User: The target is a LytR C-terminal domain-containing protein from a Gemmatimonadales bacterium, possibly just one domain of it. The binder is a nanobody.

Target sequence: MALLARRSPEPPRSATPAIPEPGRRITVEVLNGTPRPGAARAGTRLLRRRGIDVVFYGNADSAVSATEIIVRRGETARGREVRAALGVGRIVLATDTLRRVDVSVVLGPDFTPAGEFYP

Starting nanobody: QVQLVESGGGSVQAGGSLRLSCAASGYTSGFFAMGWFRQAPGKEREGVAALDLDDKKTYYADSVKGRFTVSLDNAKNTVYLQMNSLKPEDTALYYCAATRVYQEDILPPKTYEYWGQGTQVTVSA

Co-folded model of the target and the binder:
Amino acid sequence: MALLARRSPEPPRSATPAIPEPGRRITVEVLNGTPRPGAARAGTRLLRRRGIDVVFYGNADSAVSATEIIVRRGETARGREVRAALGVGRIVLATDTLRRVDVSVVLGPDFTPAGEFYP
Amino acid sequence: QVQLVESGGGSVQAGGSLRLSCAASGYTSGFFAMGWFRQAPGKEREGVAALDLDDKKTYYADSVKGRFTVSLDNAKNTVYLQMNSLKPEDTALYYCAATRVYQEDILPPKTYEYWGQGTQVTVSA
């Protein structure tokens, strides 16, 4: 039943997001790389519900053909944690200390939000 | 802007040793993996040895296990391939490669982004 149905009764507004464990805080931005409005907000809600500290969401500079999980700081293990929570994406190391996040998620068409966002 | 430059190739008799070097420059954001690949005439390029730069684990093709060792000098951004007990079957053009893309298996060449021009290794019977 539980992985249940894509229509599982997730709340329509975010509940209080789970707080990442101390000392393992991975800050994340979520960028919409699809033509569909609202993908970044949906991805952000999913990740926050699963304990990921999403600190920004918005639009990507350009569309992508598949979701990318870009590690800006640290090792690819940070990307693997985000991928486990998101369910999709290839992990790419592209260190950029000018970004204010550890990981950038660029959502592609392979991201399929579940629950109440898409009846 | 990434450059990978191999060196250390040459000719040696069977049973001999060679050490290949691959110096990386021009890209400072780091790689997930680096490795050595080879292509003999008439064959497809194959993975020989690779290094996961996150956890430093090493991986080897079955044909070279126990004879070849891959290692890294972080300070010089240089990866090495120590080749011992060389056989005529090891004769090939040897390439260094690197990638930023995470993969579970880092021996297959298909996901490597950056390639050197290669260095010839020839092992006489």

What is the site like?

Reply: It combines strands carrying target E68 and R90 to L93, loop residues E75, A94 and T95, and a helical surface with T76, R80 and R83. Numbering runs sequentially along each chain, without an antibody scheme. Every structure here, and every gain, loss or tie in binding, is computed rather than measured.

User: Binder V101, in CDR3, only grazes target R90, I91 and V92. Is binding lower or higher after V101A?

Reply: Much lower, by prediction. The candidate has no reliable pose, so its contacts are unknown. Valine may fill space or shape the loop in a way the smaller alanine cannot.

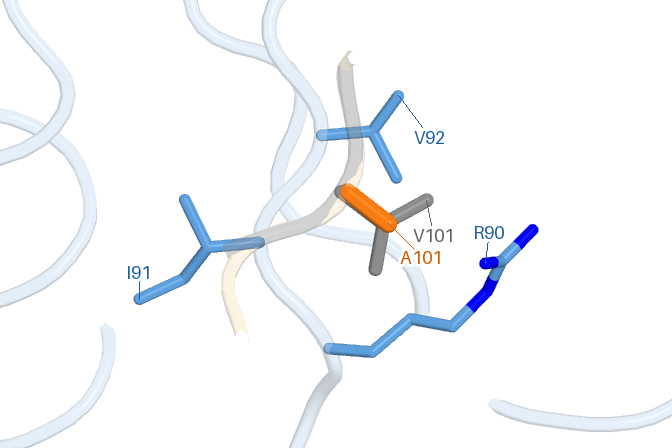
V101A on the earlier pose near target R90, I91 and V92, with the old side chain gray, the new one orange and target residues blue. Dashes in these pictures mark polar contacts in a single prediction; the discussion ignores those that don't recur across predictions.

User: What happens to binding in the V101P variant, beside that same target strand?

Reply: It likely goes far down, again without a dependable pose. Proline restricts the backbone, which could disturb the hydrogen bonds that neighboring binder R100 and Y102 make with the strand.

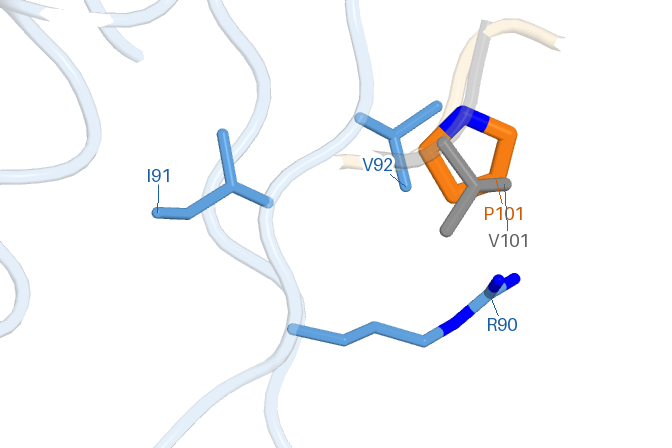
V101P overlaid on the earlier pose, with target R90, I91 and V92.

User: Binder S29, in CDR1, rests against target A94 and T95, and its backbone hydrogen-bonds to T95. What happens if we go with S29R?

Reply: Predicted binding gets much weaker, and no clear placement emerges. A long, charged arginine may not fit where the small serine meets this loop.

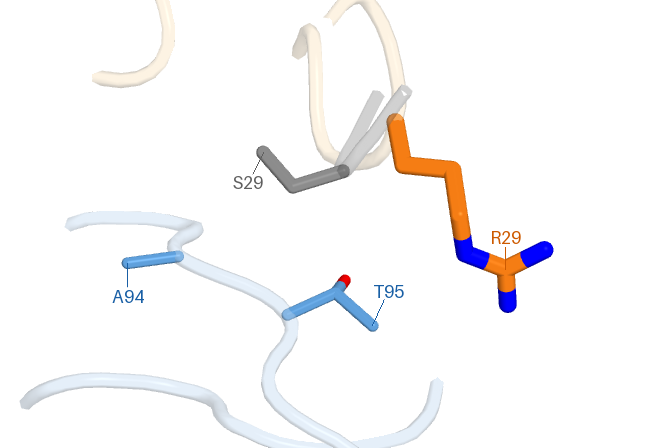
S29R overlaid on the earlier pose, with target A94 and T95.

User: Is binding lower or higher after S29L, at the same contact with target A94 and T95?

Reply: Far lower in the prediction, with the pose uncertain. Leucine is uncharged yet fares like arginine, suggesting that the trouble is bulk or the loss of serine itself.

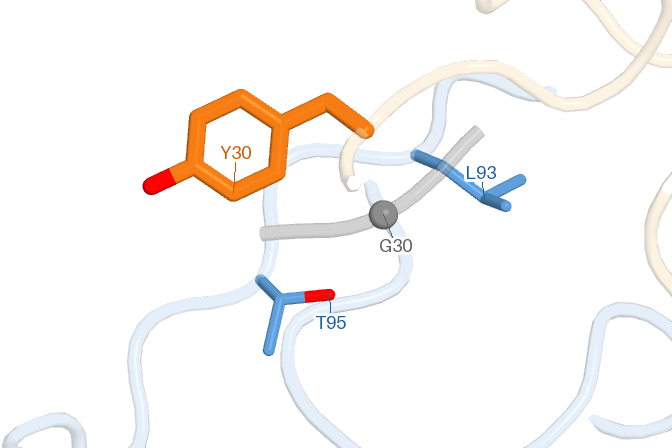
S29L beside target A94 and T95.

User: Binder G30, also in CDR1, brushes target L93. Would G30Y strengthen the grip?

Reply: No, it is predicted to weaken the grip greatly. There is no trustworthy pose to explain why, though the ring may be hard to accommodate. The starting nanobody remains the best design so far.

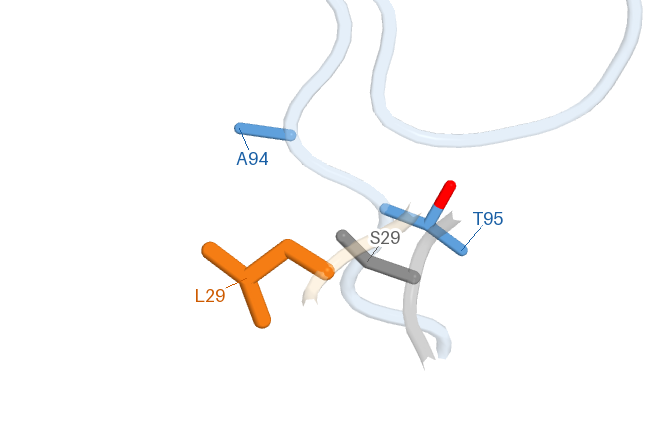
G30Y beside target L93 and T95.

User: What happens to binding in the G30D variant, replacing that same glycine near target L93?

Reply: It likely goes up, making this the best design so far. D30 lies against target L93, A94 and T95, and hydrogen-bonds to both the backbone and side chain of T95. A short carboxylate seems well suited to those donors. The pose also shifts, and binder E104 gains a salt bridge with target R83, which may contribute.

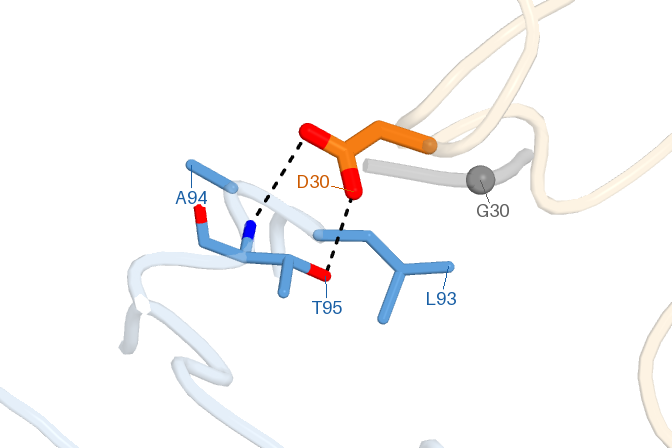
G30D beside target L93, A94 and T95.

User: With G30D carried forward, binder Y102 in CDR3 touches target T76, R80, R83 and I91, and shares a backbone hydrogen bond with I91. What happens if we go with Y102G?

Reply: Binding is expected to get much weaker, and the candidate finds no convincing pose. Glycine removes a ring spanning helix and strand, and probably loosens the backbone pairing too.

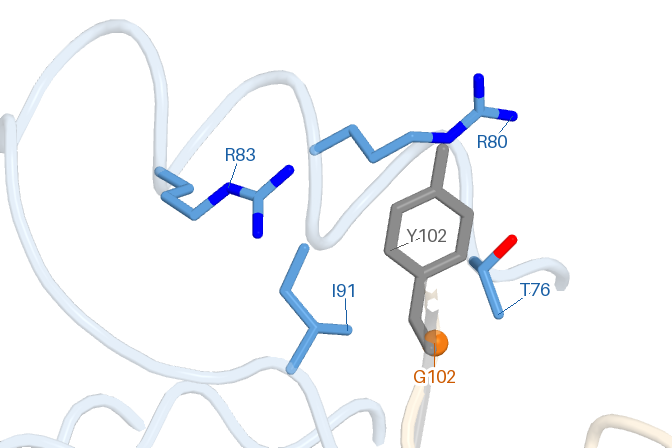
Y102G overlaid on the earlier pose, with target T76, R80, R83 and I91.

User: Binder E104, in CDR3, makes that salt bridge with target R83. Would E104R strengthen the grip?

Reply: No, the modelled grip weakens sharply, leaving the placement unresolved. Reversing the charge plausibly turns attraction to R83 into repulsion.

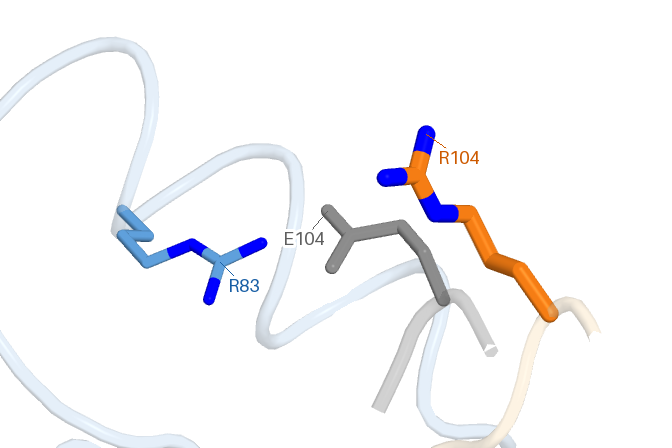
E104R overlaid on the earlier pose, with target R83.

User: Binder V101 still only skims target R90, I91 and V92. Is binding lower or higher after V101Y?

Reply: Higher, by prediction, so V101Y joins G30D in the best design so far. Tyrosine lies against target R90 and V92 and hydrogen-bonds to E68, apparently reaching surface that valine, alanine and proline cannot. Elsewhere, target R6 gains a hydrogen bond with the backbone of binder F31 and a salt bridge with binder D54.

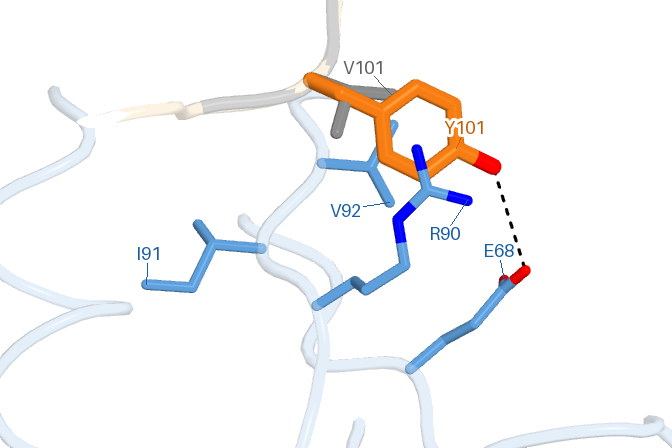
V101Y with the old binder overlaid on the new pose, showing target E68, R90, I91 and V92.

User: Binder F32, in CDR1, leans on target T76. What happens to binding in the F32Y variant?

Reply: It likely stays put, and the mutation is not kept. Y32 retains the T76 contact, and its backbone hydrogen-bonds to target R6. The shared aromatic ring probably does the work, with little added by the hydroxyl.

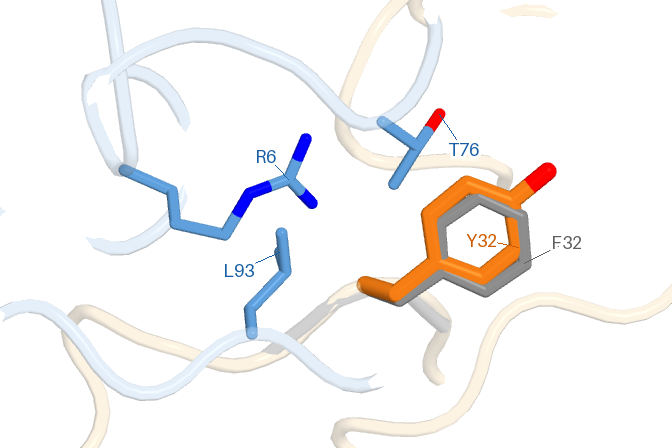
F32Y beside target R6, T76 and L93.

User: Binder R100, in CDR3, sits against target V92 and shares a backbone hydrogen bond with L93. What happens if we go with R100K?

Reply: Predicted binding gets weaker. Lysine keeps the backbone bond but loses the V92 contact, and a hydrogen bond from binder N77 to the backbone of target L3 also disappears. Positive charge alone seems insufficient, so arginine's shape may matter.

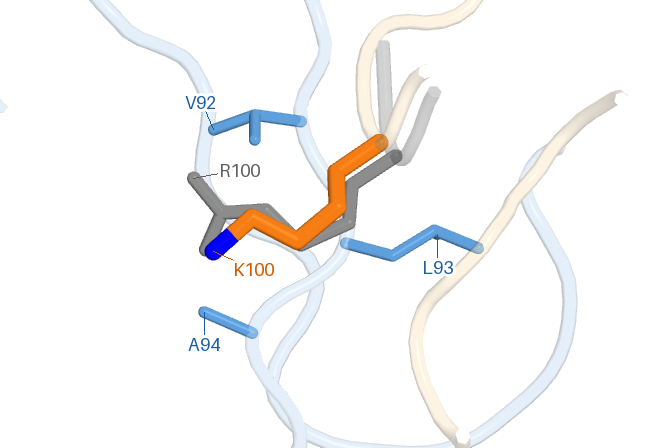
R100K beside target V92, L93 and A94.

User: Binder D54, in CDR2, touches target E75, forms a salt bridge with R6 and hydrogen-bonds to T76. Would D54E strengthen the grip?

Reply: Yes, it strengthens predicted binding, and the best design so far now includes it. E54 contacts target E75 and T76, hydrogen-bonding to both the backbone and side chain of T76. The extra reach appears to outweigh several costs: E54 sits near the similarly charged E75, and target R6 loses its salt bridge and its bond to binder F31.

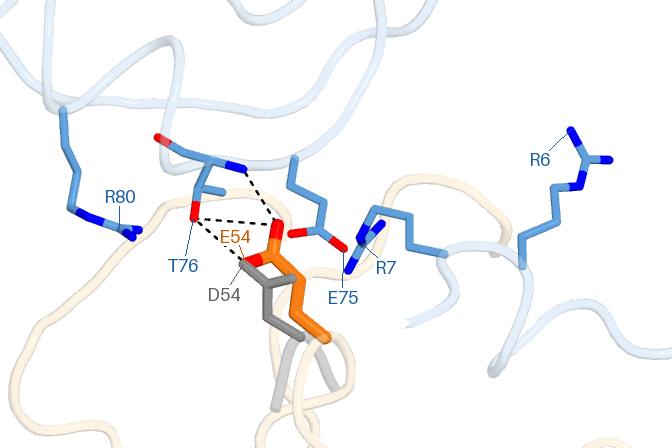
D54E beside target R6, R7, E75, T76 and R80.

User: In that design, binder F32 still rests on target T76. Is binding lower or higher after F32R?

Reply: Much lower, as computed. Arginine makes only glancing contact with target T76 and L93. A flexible, charged chain seems a poor substitute for the flat ring of phenylalanine or tyrosine.

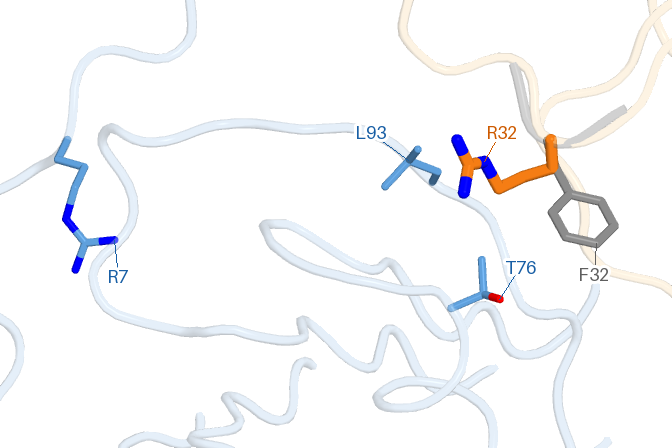
F32R beside target R7, T76 and L93.

User: Binder Y102 now contacts target T76, R80 and I91, keeping its backbone bond to I91. What happens to binding in the Y102Q variant?

Reply: It likely drops steeply, and no pose can be trusted. Since neither glutamine nor glycine replaces tyrosine, the broad ring is probably important.

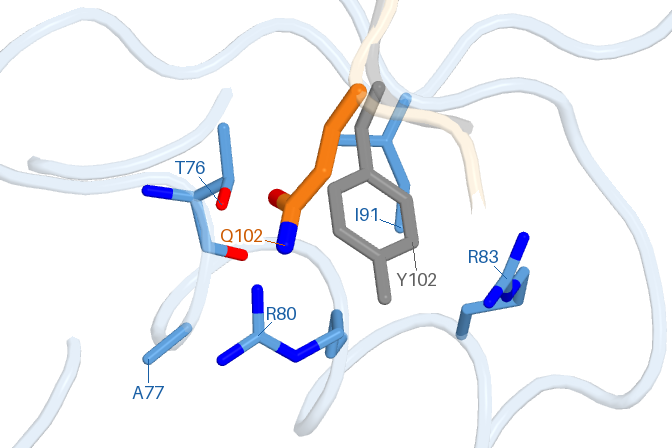
Y102Q overlaid on the earlier pose, with target T76, A77, R80, R83 and I91.

User: Binder D30 lies along target L93, A94 and T95, bonding to the backbone and side chain of T95. What happens if we go with D30Y?

Reply: Modelled binding gets much weaker. The pose shifts, and although tyrosine still touches A94 and T95 and bonds to the T95 backbone, it loses L93 and the bond to the T95 side chain. This fits a preference for a compact hydrogen-bond acceptor.

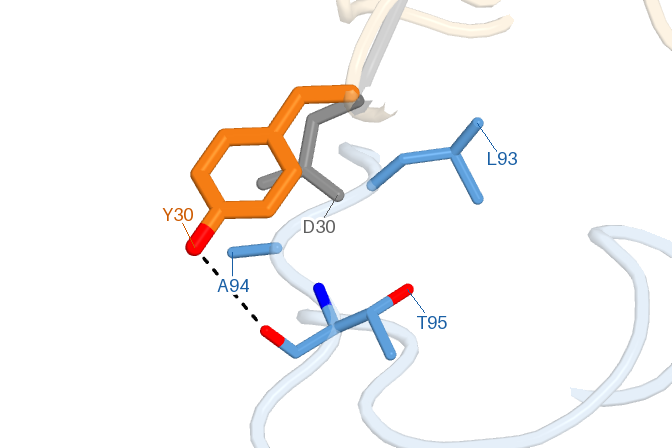
D30Y with the old binder overlaid on the new pose, showing target L93, A94 and T95.

User: Binder R100 still meets target V92 and pairs with the L93 backbone. Would R100W strengthen the grip?

Reply: No, the expected grip is far weaker. Without a credible pose, contacts cannot explain it, but the bulky indole may obstruct the backbone pairing.

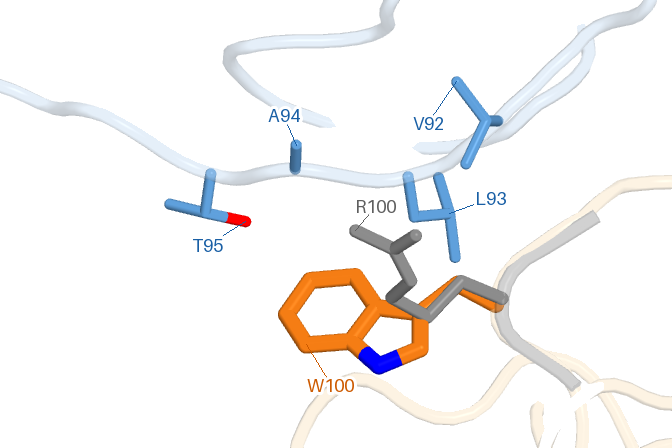
R100W overlaid on the earlier pose, with target V92, L93, A94 and T95.

User: Which design comes out best overall?

Reply: The one carrying G30D, D54E and V101Y. It is predicted to bind far better than the starting nanobody, and its interface is modelled with confidence.

Final sequence: QVQLVESGGGSVQAGGSLRLSCAASGYTSDFFAMGWFRQAPGKEREGVAALDLEDKKTYYADSVKGRFTVSLDNAKNTVYLQMNSLKPEDTALYYCAATRYYQEDILPPKTYEYWGQGTQVTVSA

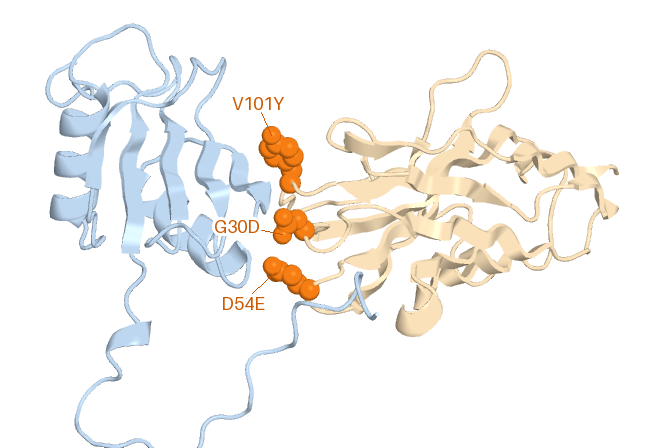
The whole final complex, with the target pale blue, the binder pale orange and the side chains changed by G30D, D54E and V101Y as orange spheres.

User: What does this target want from a binder?

Reply: The predictions favor a CDR3 that pairs its backbone with target I91 and L93. Along it, they favor arginine at binder position 100 against target V92, tyrosine at 101 reaching target E68, R90 and V92, and tyrosine at 102 between helix and strand. On either side, they favor acidic residues that hydrogen-bond to threonines: binder D30 to target T95, and binder E54 to target T76. Position 32 does best with an aromatic ring against T76, either phenylalanine or tyrosine.

On the binder, the predictions argue against arginine or leucine at 29, tyrosine at 30, arginine at 32, lysine or tryptophan at 100, alanine or proline at 101, removing the ring at 102, and reversing the charge at 104.